Editing a minibinder against succinate dehydrogenase assembly factor 2

The starting design is a 73-residue minibinder that lays two helices against succinate dehydrogenase assembly factor 2 from Candidatus Legionella polyplacis. All structures and outcomes here are computed rather than measured, so real binding may differ.

Target: MINSILSKRYRKIKWRCRRGILELDLIFRKFVNNNISLLSNKQLFFFEILINYDDQVLFDWFMGYKFPSDKNIQNIIETININNFIYK

Starting design: MSAEEIFAIAREIIDRAFREARRIAREYRRRHAGGEDSEEAEELADQLILAVVPVARKANIELREALEELRRQ

This is the structural model for those sequences.
Amino acid sequence: MINSILSKRYRKIKWRCRRGILELDLIFRKFVNNNISLLSNKQLFFFEILINYDDQVLFDWFMGYKFPSDKNIQNIIETININNFIYK
Amino acid sequence: MSAEEIFAIAREIIDRAFREARRIAREYRRRHAGGEDSEEAEELADQLILAVVPVARKANIELREALEELRRQ
């Protein structure tokens, strides 16, 4: 069933969103809890790629120390920022 | 002191302020863990930690852009 496949996919995503850096753990938990079912297929695809990066890489990107070269990765980071920090 | 050295000092001061803000929030969370108001304290600490992220990001981006502009001159 499509619902069963989607449920397994979300469970895997939630598991991978647990991070060793507190800031990342809070960022991903807030975003997933509020937004994961609202993401387009394209957004979900790139979110899954994003959470496979190492904690230090992600931390540098979210804190603005460094920037990804891939526009789609940059776009999903900005989506997370907008939904976590600009919308209530 | 060169312009680049001044910007490096400014960057370090900003980074220290954000690290200290995060440290304070984490300490608050630890102090109230397991207490009567632990849920409220945890939520407040989480909000403070999260609030640092967009501010630090904006400051780091703007400082980088200022340095890039100086280098072109």

Helix 2 supplies most of the interface. Binder D46, I49, L50, V53, P54 and A56 cover a largely nonpolar surface formed by target L22, E23, L26, I27, M63 and F85. Binder R57 pairs with target E78, while binder N60, I61 and R64 follow the target loop from G64 to F67. On helix 1, binder R11 and D15 meet target Y65, and binder R22 forms a salt bridge with target E23.

1. Would the I14N variant hurt the binder's grip on the target? Result: No, it is predicted to improve it. Binder I14, on helix 1, has no steady contact with the target, whereas asparagine there hydrogen bonds to target Y65. A small amide is a natural partner for a tyrosine hydroxyl, which probably explains the gain. I14N joins the running best.

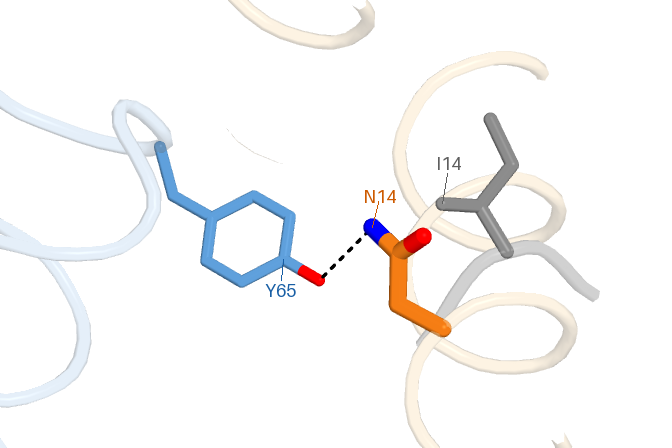
I14N beside target Y65, with the old binder laid onto the new pose, the old side chain gray, the new one orange and the target residue blue. Throughout, dashed lines are the polar contacts of just the one model drawn; only those that persist from model to model count as bonds in the text.

2. Does V53P strengthen binding to the target? Result: No, predicted binding gets much weaker. Binder V53 sits midway along helix 2, against target I27, M63 and F85. Proline keeps target M63 and reaches F62 but gives up I27 and F85. Binder L50 also loses target F85, and binder R57 loses a hydrogen bond to the backbone of target F62. New contacts, including a salt bridge from binder E43 to target K30, do not compensate. Proline lacks a backbone NH and probably distorts the helix, so V53 stays.

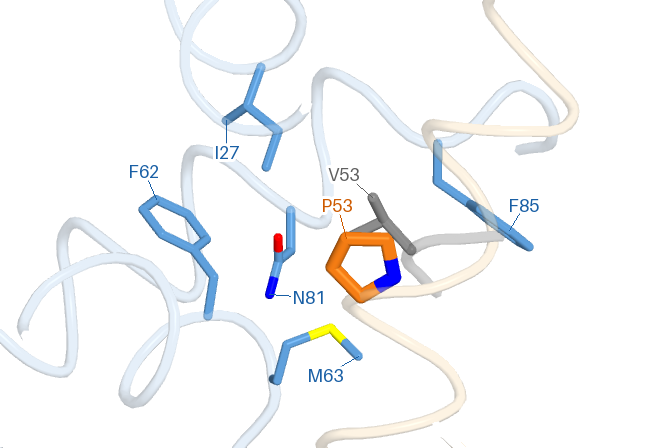
V53P with target I27, F62, M63, N81 and F85.

3. Say we put F18R into the binder. Gain, loss, or no real change in binding? Result: A large predicted loss. Binder F18, on helix 1, rests against target E23 and M63. The variant has no reliable bound position, so the arginine's contacts are unknown. Trading a ring for a charge may cost nonpolar packing in this setting, and the variant is set aside.

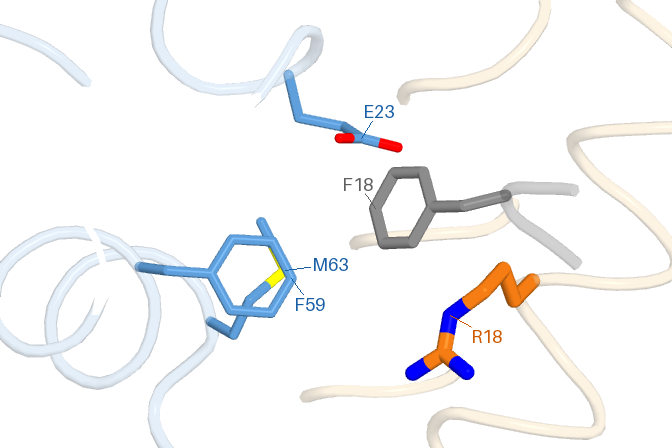
F18R laid onto the earlier design's pose, with target E23, F59 and M63.

4. Tighter or looser binding after F18R, E43D and N60S together? Result: Tighter, by prediction. Binder R18 keeps the phenylalanine's contacts with target E23 and M63, reaches F59 and forms a salt bridge with E23. On helix 2, binder D43 makes no steady contact, like the glutamate before it. Binder S60 does what asparagine did, bonding to the backbone of target M63 and touching G64 and Y65. Binder F7, V53 and A56 gain contacts with target Y65, E23 and M63, respectively. Since F18R alone fares badly, one or both companions must matter. Perhaps the smaller serine lets the helices settle closer, but neither companion is tested alone. All three edits are carried forward.

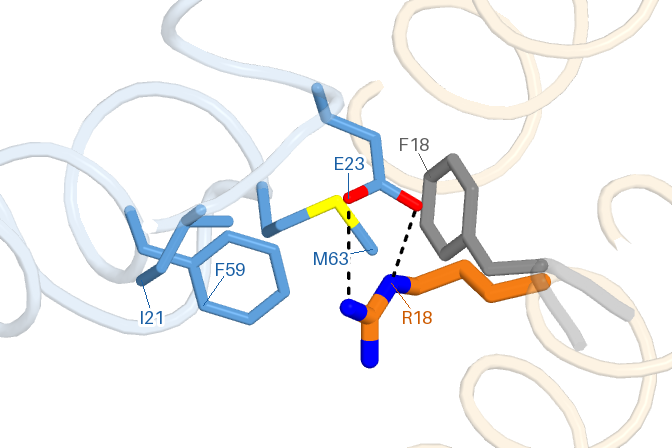
F18R with target I21, E23, F59 and M63.

5. After V52F, how well does this binder bind? Result: Less well than the running best, according to the prediction. Binder V52, on helix 2, has no steady target contact, and phenylalanine there reaches target M63. That added contact does not explain the loss, although the ring may crowd a methionine already surrounded by binder side chains. V52 stays.

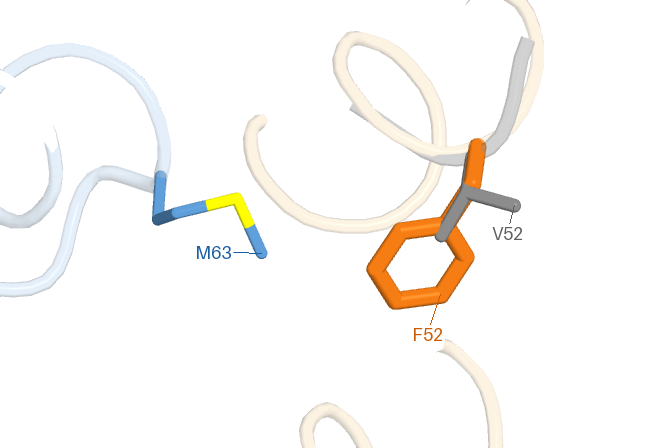
V52F beside target M63.

6. Is the variant with F7L, R11A and R57M predicted to improve on the running best? Result: No, it is a large step backward. On helix 1, binder L7 loses the phenylalanine's contact with target Y65, though binder A11 still touches that ring. Binder M57 still lies against target F62 and M63, but lacks arginine's salt bridge to target E78 and its hydrogen bonds to the backbone of W61 and F62. Losing this polar network is a plausible cause, but the edits are not separated. None is kept.

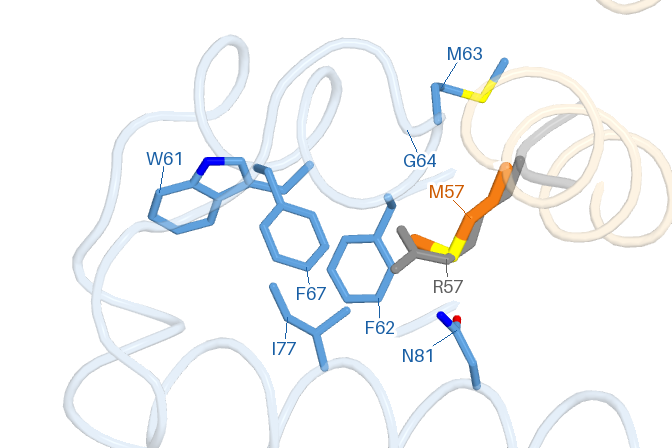
R57M among target W61, F62, M63, G64, F67, I77 and N81.

7. Would I61L hurt the binder's hold on the target? Result: Yes, it is expected to weaken binding. Both side chains touch target F67 from helix 2, and binder R64 now does too. However, binder F7 and S60 lose target Y65, and binder R57 no longer leans on target F62. Leucine branches farther from the backbone than isoleucine, which may shift the fit along the loop. I61 stays.

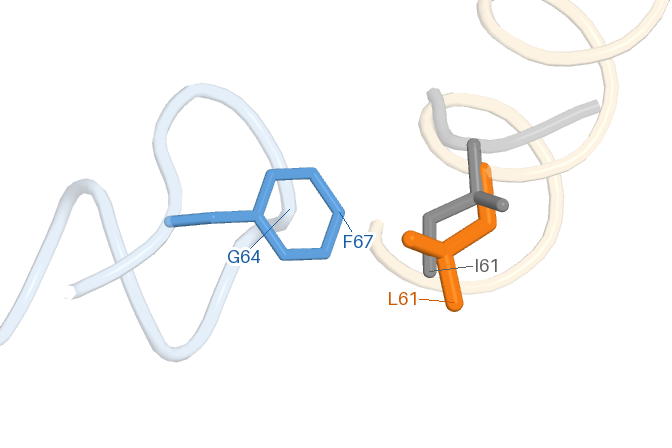
I61L with target G64 and F67.

8. Do I49A, L50W and R57K together strengthen binding? Result: No, modelled binding gets far weaker. In the running best, binder I49 covers target L22, E23 and L26, binder L50 covers target L26, I27 and F85, and binder R57 holds its polar network. The variant cannot be placed with confidence. Alanine removes packing surface, tryptophan adds bulk and lysine offers fewer hydrogen bonds, so any of these helix 2 edits could contribute. All are dropped.

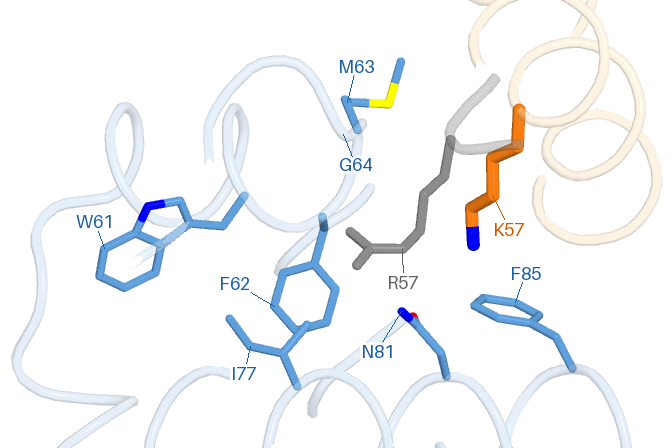
R57K laid onto the earlier design's pose, with target W61, F62, M63, G64, I77, N81 and F85.

9. Say we engineer D46V into the binder. Gain, loss, or no real change? Result: A large loss in predicted binding. Binder D46, on helix 2, touches target L26, while the valine variant finds no dependable pose. Valine might seem a good match for leucine, so the old contact does not explain this outcome. D46 stays.

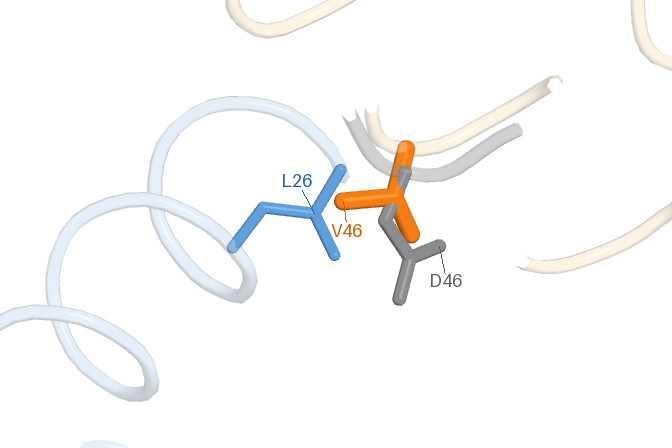
D46V beside target L26.

10. Tighter or looser binding after L50W alone? Result: Much looser, as computed. Binder L50 fits among target L26, I27 and F85, and with tryptophan the binder's placement becomes uncertain. The double ring is probably too large for this space. This edit could account for the loss in variant 8, though that does not clear the other two edits there. L50 stays.

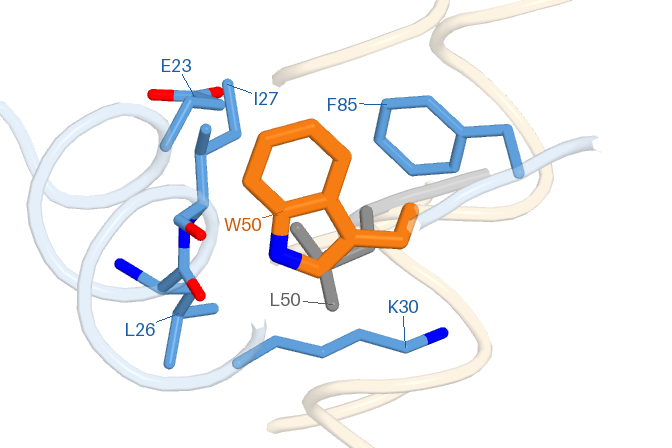
L50W laid onto the earlier design's pose, with target E23, L26, I27, K30 and F85.

11. After R22F, how well does the binder bind? Result: Much less well than before, the prediction suggests. Binder R22, on helix 1, touches target L22 and pairs with the charge of target E23. Phenylalanine merely rests against E23, probably leaving the carboxylate short of a polar partner. The hydrogen bond to target Y65 also passes from binder N14 to D15. The edit is dropped.

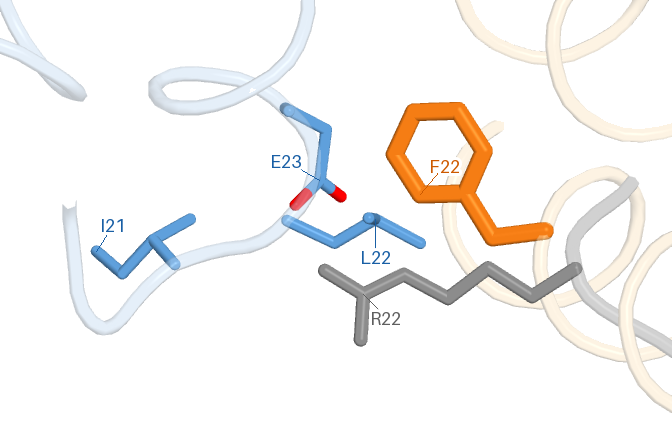
R22F with target I21, L22 and E23.

12. Is the variant with F7W, D46A and I49V predicted to be an improvement on the running best? Result: No, a step backward. Where binder F7 lies against target Y65, tryptophan only grazes target G64 and Y65. Binder A46 keeps target L26, and binder V49 keeps target L22, E23 and L26, though both side chains are smaller. Thinner packing may be the cause, but no single edit can be blamed. None is carried forward.

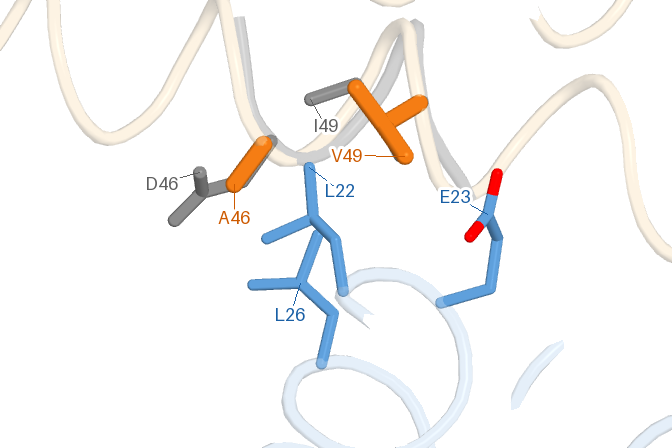
I49V and D46A with target L22, E23 and L26.

13. Would R64Q hurt the binder's grip? Result: No, predicted binding holds about steady. Binder R64, late in helix 2, hydrogen bonds to the backbone of target Y65, and glutamine bonds to the backbone of target G64 instead. One bond to the loop replaces another, suggesting that the charge matters little here. The running best keeps R64.

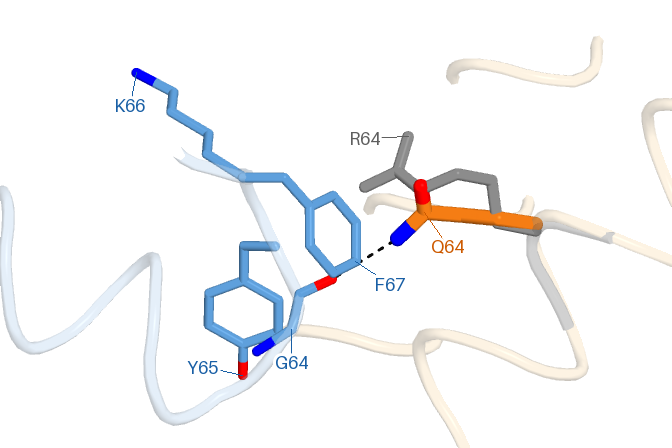
R64Q with target G64, Y65, K66 and F67.

14. Does R18Y strengthen binding to the target? Result: No, it is predicted to get far weaker. Tyrosine still touches target E23 and M63, but trades arginine's salt bridge to E23 for a hydrogen bond and loses target F59. Binder F7 also loses its contact with target Y65, and binder N14 its hydrogen bond. In this background, a flexible, charged side chain seems to seat helix 1 better than a rigid ring. R18 stays.

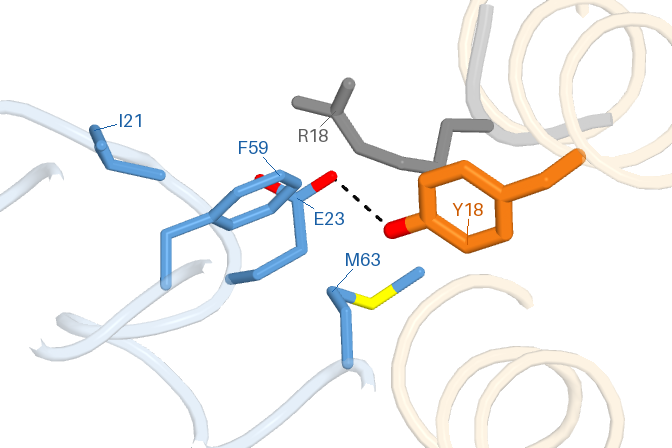
R18Y with target I21, E23, F59 and M63.

15. Say we introduce R22Q. Gain, loss, or no real change in binding? Result: A predicted gain. Glutamine keeps the contact with target L22 and replaces the salt bridge to target E23 with a hydrogen bond. Binder R18 already pairs with that glutamate, so a neutral amide may satisfy it without placing two positive charges close together. Taken with R22F, this suggests that the position needs a polar partner for E23 more than a charge. R22Q joins the running best.

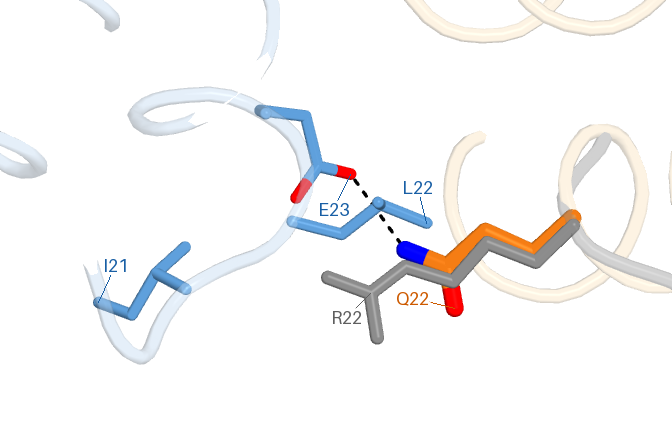
R22Q with target I21, L22 and E23.

16. Tighter or looser binding after Q47N? Result: Far looser, by prediction. Binder Q47, on helix 2, has no steady target contact, yet the asparagine variant has no trustworthy bound pose. The contacts offer no explanation, though asparagine's lower tendency to form a helix may play a part. Q47 stays.

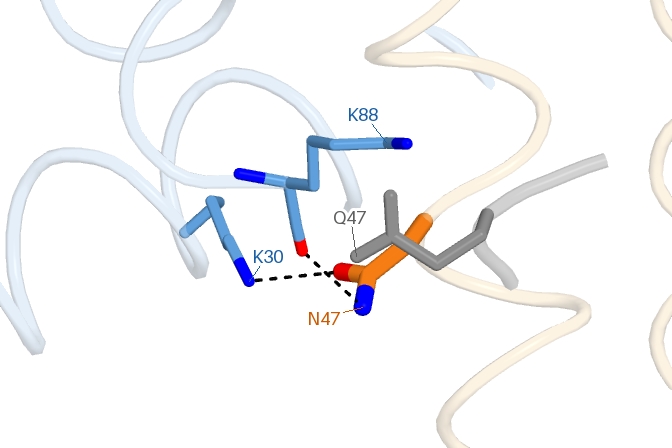
Q47N with target K30 and K88.

The best design overall is variant 15, which carries I14N, F18R, R22Q, E43D and N60S. It is predicted to bind far better than the starting design, and its interface is modelled with confidence.

Final design: MSAEEIFAIAREINDRARREAQRIAREYRRRHAGGEDSEEAEDLADQLILAVVPVARKASIELREALEELRRQ

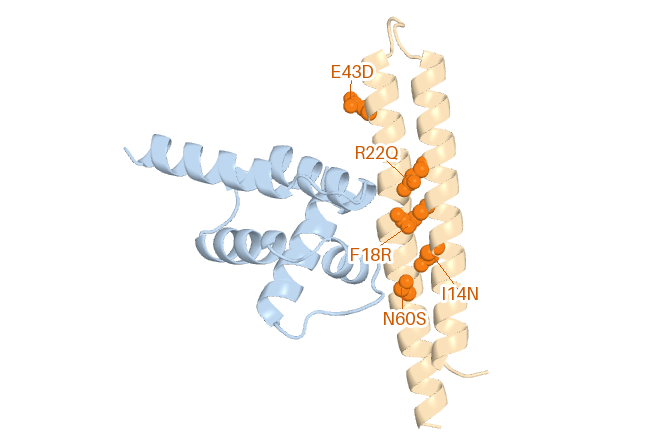
The whole final complex, with the target pale blue, the binder pale orange and the side chains that differ from the start as orange spheres.

For this target, the predictions favor an unbroken helix 2 with medium-sized nonpolar side chains, binder I49, L50 and V53, over target L22, L26, I27 and F85. The best design also keeps binder R57 for target E78 and the nearby backbone, a small polar residue at position 60, and isoleucine at 61 against target F67. Binder position 64 accepts arginine or glutamine.

On helix 1, the predictions favor polar partners for two target residues: binder N14 for Y65, and binder R18 and Q22 for E23. R18 is favored only in designs that also carry D43 and S60. The predictions argue against proline at binder position 53, aromatic rings at 22, 50 and 52, tyrosine at 18 and valine at 46. Even the conservative edits I61L and Q47N are expected to weaken binding.